Scientist: The target is a HIT family protein from Myxococcota, and the site is a patch of helices, loops and strands. The binder is an 88-residue minibinder.

Target sequence: MPERIARAEALSRIAAEGGRPGCLMCAIRDRQVGPVHAIHEDAELLVMLPRYVTRWGQIMVLPKAHVVAFSDVAPDRWARVNALAHRAARVVERTRRPWRVYVASTGSGAELTQSSMHLHVHVVPLHDPADKPSSIFSWQDGVLVGTDAEWAALRRDYVEAWGAVGG

Starting binder: SKKKIAEELLKEAQKALEKYEKGEYKNDEEAMEVIEELASKLNELLGPDEKKKFKPQHNYGNEGDGASPPELKFHQIIGRLKEFLKKQ

This is the structural model for those sequences.
């Protein structure tokens, strides 16, 4: 089981990484922030493991283009994002056998919330029936951070399953 | 001494963050005024060297529970003060 660190410690680590002007998701896309543990990547879309997760096995799906609001996404691109989120959910179910998988996004936000600057969709495995939907976004109970080996192992399992489940 | 000034500023910044976490500021604008004052004091401590100046980062977030801009800036100030004290 990966290490759980307190929210304050995670924020301290993020602060110490040195801020970069602009969008975090664009910086991750461009490998200016990393390591990036990609499960799938094509010209338009990225499927990857986040650096800090509330549930081990959480996947993030995002368009590579910087788009903030859901209403700004072309319908065909939104359909492809959702198709990959659906495939990611099947990958999670096959690999981790959770009680439930949530597919959720906070949506577009004002520039006052940093997590909403660039559209992304979370795919989150839950193993505890007592989990509430809102708990998947909250860091109040800490976050999980993998070692390089733990991230690599998780990525390897997901890449294998990604191929197996297909489109 | 610079060490004593930094220690007092660190305590001030930690208390300000605690106050923010408890929701005791009227709004984020009030918290940002405190952050700007703390940043100014930190820059006086760091001196005139442009490369050493503290510049809070605004648009850098996290992948999850998007910490508010004031919260991240308090952590940046605290982190820089701890770094300064470690070198004293």
């Amino acid at each position: 089981m990966p290490e759980r660190i307190a929210r304050a410690e995670a924020l301290s680590r993020i602060a110490a990484e040195g801020g970069r002007p602009g969008c975090l998701m664009c910086a991750i896309r461009d490998r200016q922030v990393g390591p990036v543990h990609a499960i799938h990547e094509d010209a338009e879309l990225l499927v990857m493991l986040p650096r800090y997760v509330t549930r081990w096995g959480q996947i993030m799906v995002l368009p590579k283009a910087h788009v903030v609001a859901f209403s700004d996404v072309a319908p065909d691109r939104w359909a492809r994002v959702n198709a990959l989120a659906h495939r990611a959910a099947r990958v999670v179910e096959r690999t981790r056998r959770p009680w439930r998988v949530y597919v959720a996004s906070t949506g577009s936000g004002a520039e006052l919330t940093q997590s909403s600057m660039h559209l992304h969709v979370h795919v989150v495995p839950l193993h505890d029936p007592a989990d509430k939907p809102s708990s998947i976004f909250s860091w109040q109970d800490g976050v999980l951070v993998g070692t390089d080996a733990e991230w690599a192992a998780l990525r390897r399992d997901y890449v294998e399953a990604w191929g197996a489940v297909g489109g | 001494s610079k060490k004593k000034i930094a220690e007092e500023l660190l305590k001030e910044a930690q208390k300000a963050l605690e106050k923010y976490e408890k929701g005791e500021y009227k709004n984020d604008e009030e918290a940002m005024e405190v952050i700007e004052e703390l940043a100014s004091k930190l820059n006086e401590l760091l001196g005139p060297d442009e490369k050493k100046k503290f510049k809070p980062q605004h648009n850098y977030g996290n992948e999850g529970d998007g910490a508010s801009p004031p919260e991240l800036k308090f952590h940046q100030i605290i982190g820089r003060l701890k770094e300064f004290l470690k070198k004293q």

Colleague: All the structures and binding effects here are computed, and none is measured.

Scientist: The first step is Gly79His, in the binder's third helix, where glycine makes no lasting target contact. Where does the variant land relative to the start?

Colleague: Above it in the predictions, so it becomes the working design. His79 rests against target Ala16, and the binder shifts. Its Gly66 backbone gains a hydrogen bond to target Arg7, while its Asp65 leaves target Arg7, Ser138 and Trp139. The added side chain probably reaches surface that glycine cannot.

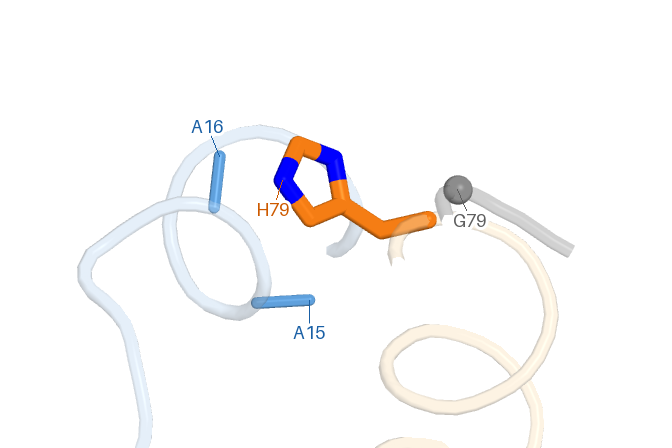
Gly79His, with the old residue in gray, the new one in orange, and target Ala15 and Ala16 in blue. Each close-up shows one of several predicted models, with close polar atoms joined by dashes; the description keeps to bonds found in a majority of the models.

Scientist: His79Phe replaces that histidine against target Ala16. Is it positive, negative or null for predicted affinity?

Colleague: Negative, most likely, so His79 stays. Phe79 covers target Ala15 as well as Ala16, and the pose moves. Extra contact need not help: the smaller, more polar ring may suit this spot better.

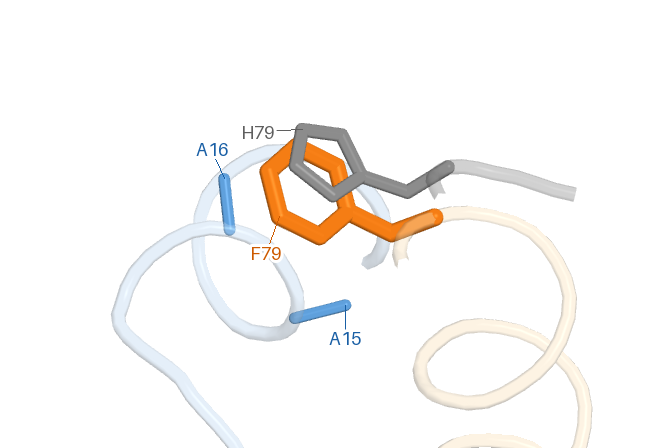
His79Phe beside target Ala15 and Ala16.

Scientist: Binder His75, in the same helix, lies against target Ala8 and Leu11. Would His75Tyr strengthen the grip?

Colleague: Yes, it strengthens predicted binding and joins the working design. Tyr75 keeps the same partners, and its larger ring may cover them better. The binder also resettles: its Glu63 meets target Ile28 and Arg51, while its Glu71 leaves target Leu11.

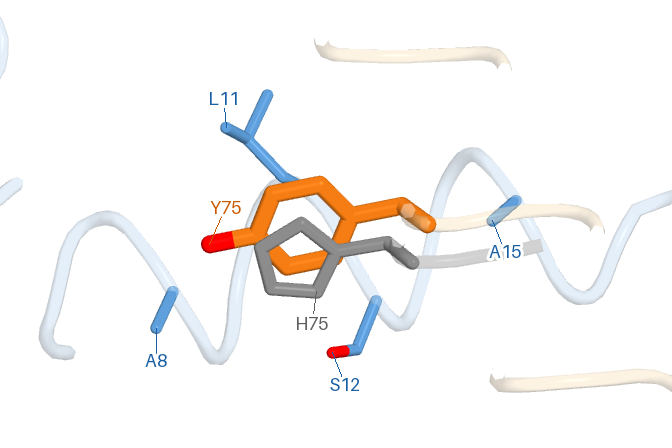
His75Tyr with target Ala8, Leu11, Ser12 and Ala15.

Scientist: Ser68, in the binder's loop, has no consistent target partner. Does the Ser68Asp variant hold on as well as before?

Colleague: No, it is predicted to hold less well, and serine stays. Asp68 only grazes target Arg7. In the shifted pose, binder Glu63 loses its packing against target Ile28 and Arg51, and binder Asp65 its hydrogen bond to target His120. The new charge may pull the loop out of place.

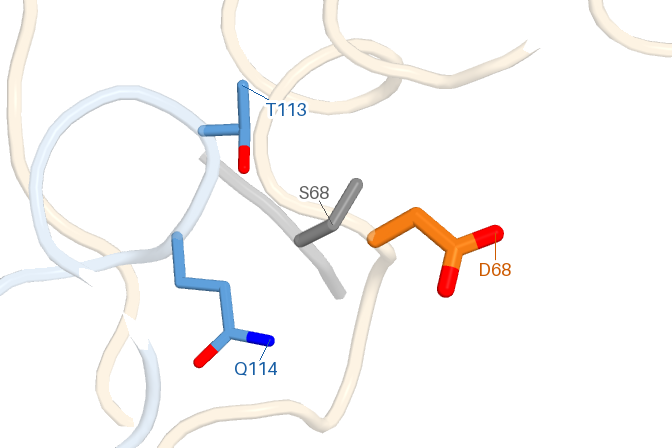
Ser68Asp with target Thr113 and Gln114.

Scientist: Gly61His changes a binder loop residue that just brushes target Leu24, Ser115 and Ser116. Is binding stronger or weaker?

Colleague: Neither; it is computed to be about equal, and Gly61 remains. His61 only skims target Leu24, so it seems to add little. Binder Asp65 loses its hydrogen bonds to target His120 and His122, and the contacts don't explain why that carries no apparent cost.

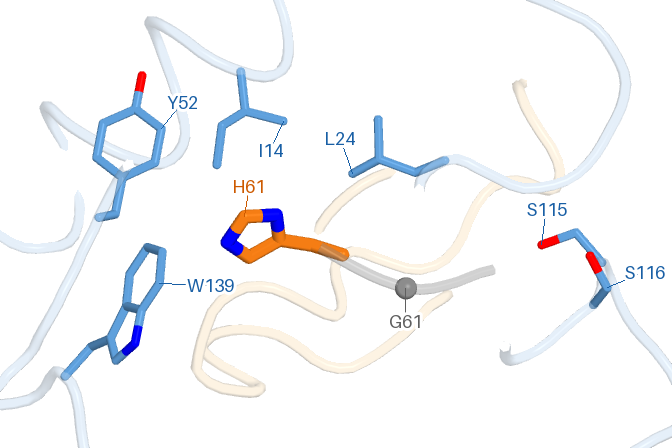
Gly61His among target Ile14, Leu24, Tyr52, Ser115, Ser116 and Trp139.

Scientist: Binder Asp65 has those bonds in the working design and also sits against target Thr106. Where does Asp65Leu land by comparison?

Colleague: Far below it in the predictions, so aspartate stays. Leu65 contacts target Thr106 and Phe137 in an altered pose, but its side chain cannot hydrogen-bond to the histidines. This polar corner probably suits a carboxylate much better than a hydrocarbon.

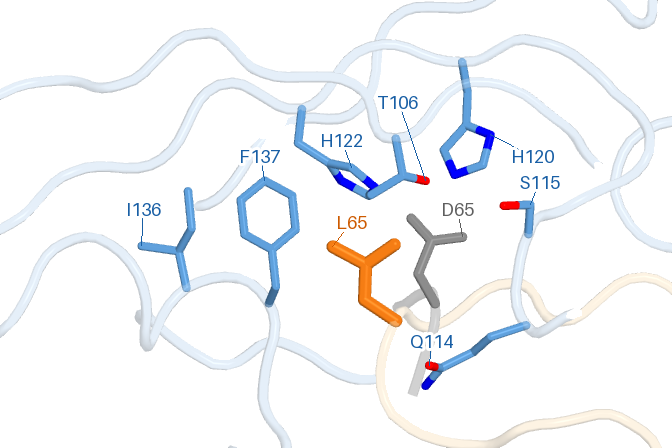
Asp65Leu with target residues including Thr106, His120, His122 and Phe137.

Scientist: Gln57, in the binder's loop, makes only glancing contact with target Gly19, Arg20 and Pro21. How would you rate Gln57Ser for affinity: positive, negative or null?

Colleague: Positive, most likely, with a large predicted gain, and it enters the working design. Ser57 has no stable target contact itself. However, binder His58 now meets target Pro21, binder Tyr60 meets target Gly18, and the backbones of binder Asn59 and target Arg20 form a hydrogen bond. Binder Leu72 leaves target Ile14. The shorter side chain may let its neighbors settle closer.

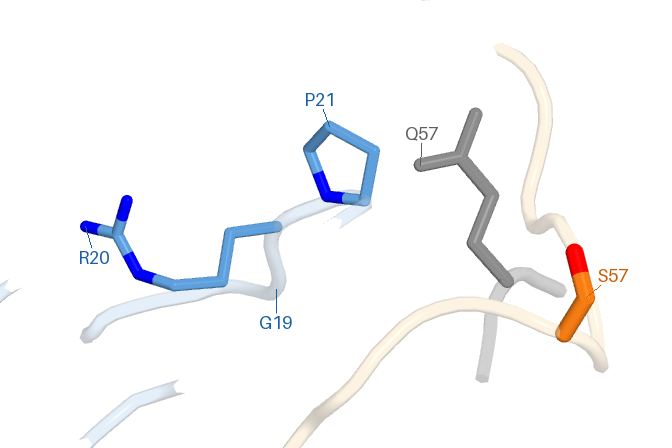
Gln57Ser near target Gly19, Arg20 and Pro21.

Scientist: Next door, binder His58 leans on target Arg20 and Pro21. Would His58Arg tighten the grip?

Colleague: No, it greatly weakens the modelled grip, and His58 is kept. Arg58 finds no lasting partner. Binder Asn59 loses its backbone bond, and binder Tyr60 and Asn62 lose contact with target Gly19 and Ile14, respectively. A long, positive side chain may be repelled by target Arg20.

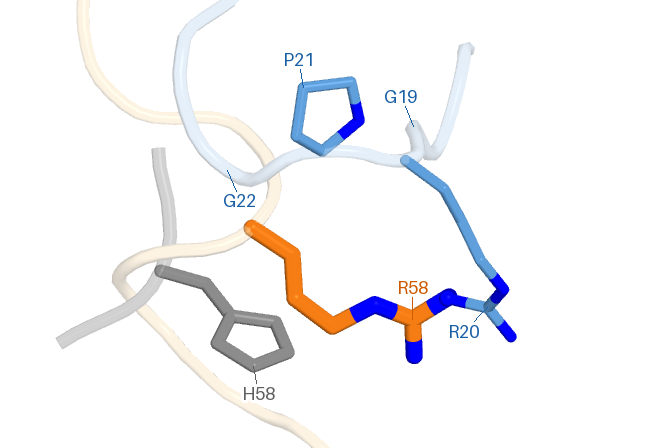
His58Arg with target Gly19, Arg20, Pro21 and Gly22.

Scientist: Gln76, in the binder's third helix, lightly touches target Ala15, Gly18 and Gly19. Does the Gln76Thr variant still hold on as well?

Colleague: Yes, just as well by prediction, and the working design keeps glutamine. Thr76 only brushes target Ala15, suggesting that neither side chain contributes much.

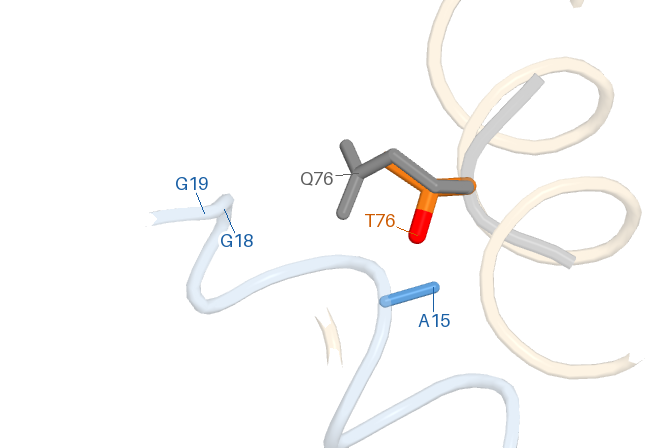
Gln76Thr near target Ala15, Gly18 and Gly19.

Scientist: In the binder's loop, Glu63 nestles among target Met25, Ile28, Pro50, Arg51 and Met60. It forms a salt bridge with Arg51 and a hydrogen bond to its backbone. Is binding stronger or weaker with Glu63Tyr?

Colleague: Much weaker, the prediction says, so Glu63 stays. The pose changes, and Tyr63 merely grazes target Thr106 and Phe137. Binder His58 loses its packing, and binder Glu21 its salt bridge to target Arg7. A bulky, neutral ring probably cannot reproduce glutamate's fit and charge pairing.

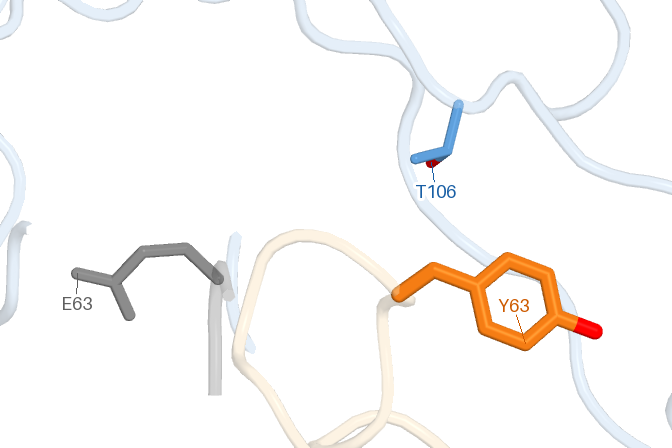
Glu63Tyr near target Thr106, with the old binder laid onto the new pose.

Scientist: Tyr75Arg replaces the binder's ring on target Ala8 and Leu11. Where does it land relative to the working design?

Colleague: Far below it in predicted binding, so tyrosine remains. Arg75 keeps Leu11 but loses Ala8, and it places a positive charge near target Arg7, which likely repels it. The binder's Glu21 salt bridge goes too, as do its Asn62 contacts with target Ile14 and Trp139.

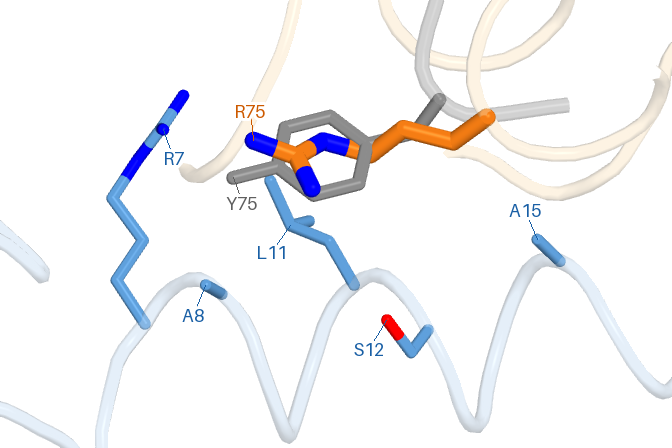
Tyr75Arg with target Arg7, Ala8, Leu11, Ser12 and Ala15.

Scientist: Gln76Glu puts a charge where the binder skims target Ala15, Gly18 and Gly19. Is it positive, negative or null for expected affinity?

Colleague: Negative, most likely, and by a lot, so it is dropped. Glu76 presses against target Ala15, but the binder shifts, losing its His58 contact and Asn59 backbone bond with target Arg20, and its Tyr60 contact with target Gly18. Since neutral glutamine and threonine are both tolerated, an unpaired charge is the likely problem.

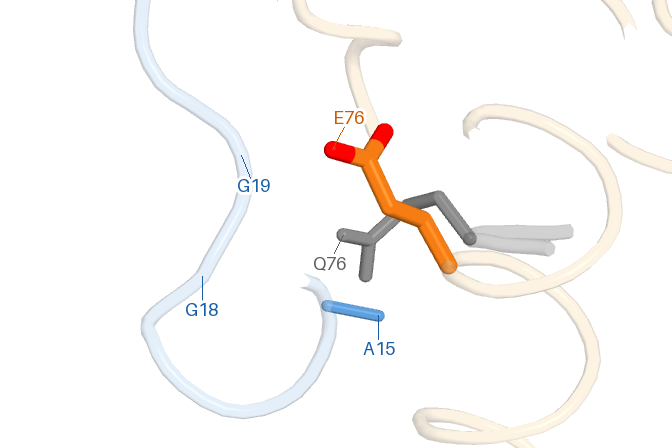
Gln76Glu beside target Ala15, Gly18 and Gly19.

Scientist: Met32, in the binder's second helix, has no regular contact with the target. Would Met32Glu strengthen the grip?

Colleague: No, it weakens the predicted grip, and methionine stays. Glu32 has no regular contact either. Binder Tyr60 gains contact with target Arg20, while the binder's His58 packing and Asn59 backbone bond disappear. The effect is presumably indirect, as contacts at position 32 don't explain it.

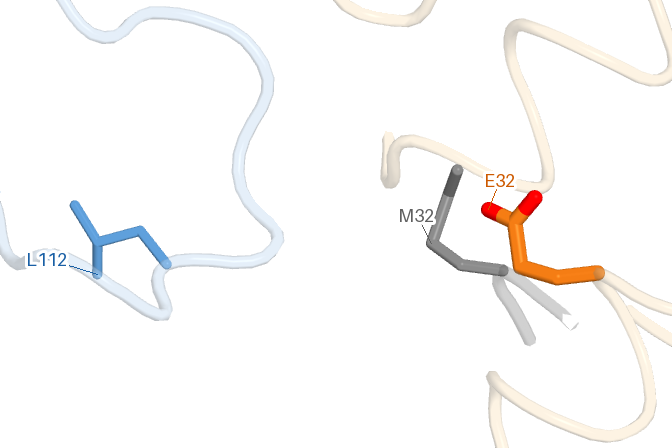
Met32Glu with target Leu112.

Scientist: Ala67, in the binder's loop, sits against target Leu11. Does the Ala67Glu variant hold on as well as before?

Colleague: No, it is expected to hold far less well, so alanine remains. The variant cannot be placed reliably on the target, leaving its contacts unknown. Possibly a larger, charged side chain doesn't fit beside that leucine.

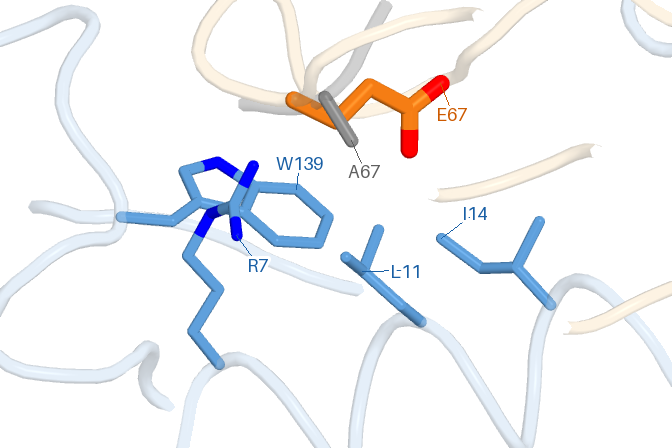
Ala67Glu with target Arg7, Leu11, Ile14 and Trp139.

Scientist: His58Met swaps the binder's ring on target Arg20 and Pro21 for a flexible, neutral chain. Stronger or weaker?

Colleague: Weaker in the predictions, and histidine stays. Met58 contacts target Gly19, Arg20 and Pro21, but binder Asn62 leaves target Ile14 and Trp139, and binder Glu63 leaves target Met60. Methionine costs less than arginine, though the compact ring may position the loop better than either.

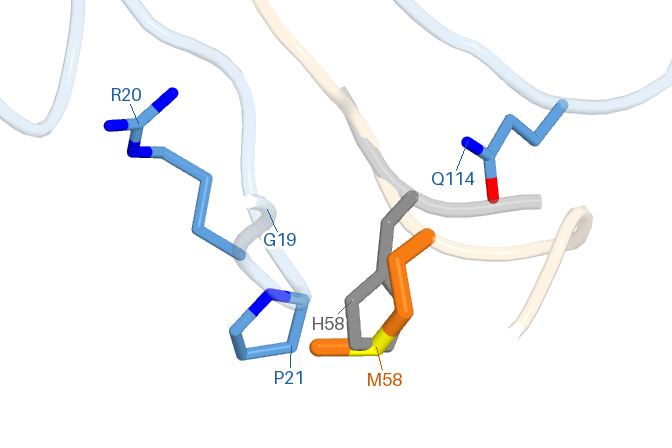
His58Met with target Gly19, Arg20, Pro21 and Gln114.

Scientist: Tyr75Asn puts a small polar group where the binder covers target Ala8 and Leu11. Where does that variant land?

Colleague: Far below the working design, as computed, so Tyr75 is kept. Asn75 reaches Leu11 but not Ala8. Binder Pro69 picks up target Thr113, but binder Glu21 loses its salt bridge and binder Asn62 leaves target Trp139. Taken with histidine and arginine, this suggests the patch prefers a broad, uncharged ring.

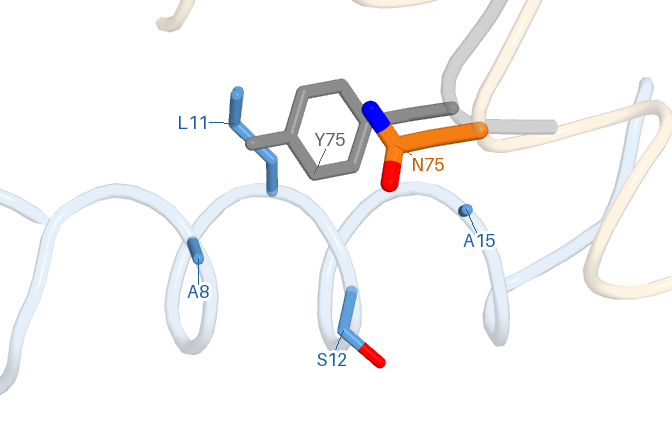
Tyr75Asn with target Ala8, Leu11, Ser12 and Ala15.

Scientist: Glu63Gln removes the charge from the binder residue that pairs with target Arg51 and lies among Met25, Ile28, Pro50 and Met60. Is it positive, negative or null for affinity?

Colleague: Negative, most likely, with a large predicted loss, so glutamate stays. Gln63 retains only target Met25, the pose moves, and the binder's His58 packing and Asn59 backbone bond are lost. Glutamine is nearly the same shape, so the charge is probably what anchors this position.

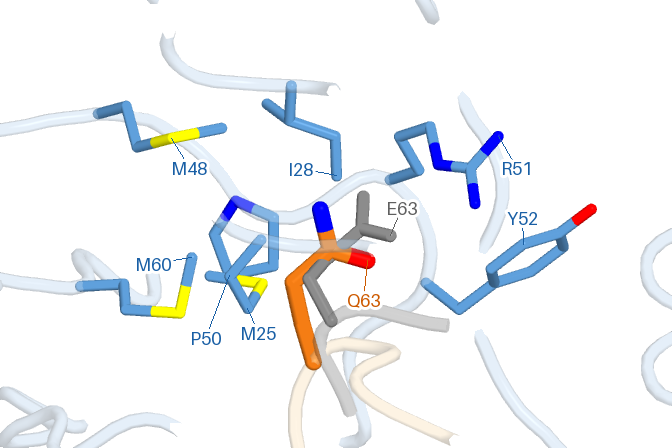
Glu63Gln with target residues including Met25, Ile28, Pro50, Arg51 and Met60.

Scientist: Which design comes out best overall?

Colleague: Gln57Ser + His75Tyr + Gly79His. It is predicted to bind far better than the start, and its interface is modelled with confidence.

Its sequence: SKKKIAEELLKEAQKALEKYEKGEYKNDEEAMEVIEELASKLNELLGPDEKKKFKPSHNYGNEGDGASPPELKFYQIIHRLKEFLKKQ

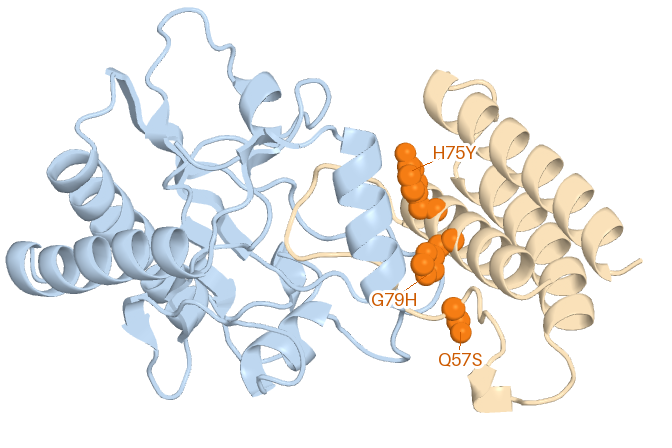
The whole final complex, with the target pale blue, the binder pale orange, and the side chains changed by Gln57Ser + His75Tyr + Gly79His as orange spheres.

Scientist: So what does this target want from a binder?

Colleague: The predictions favor a loop with well-placed acids: binder Glu63 paired with target Arg51, and binder Asp65 hydrogen-bonded to target Thr106, His120 and His122. They favor a small serine at binder position 57 and histidine at 58, with binder Asn59 and Tyr60 lying along the target's Gly18 to Arg20 stretch.

Against the target's helix, they favor a small alanine at binder position 67 on Leu11, tyrosine at 75 over Ala8 and Leu11, and histidine at 79 over Ala15 and Ala16. Binder Glu21, Glu71 and the Gly66 backbone engage target Arg7, and binder Asn62 meets target Ile14 and Trp139, though no mutation tests those positions directly.

They disfavor replacing the binder's acids at 63 and 65 with neutral residues, putting arginine at 58 or 75, and adding acids at 32, 67, 68 or 76. Methionine at 58, asparagine at 75 and phenylalanine at 79 also fare worse. Charge appears to help where it has a well-positioned partner, and each side chain needs to leave the rest of the loop seated on the target.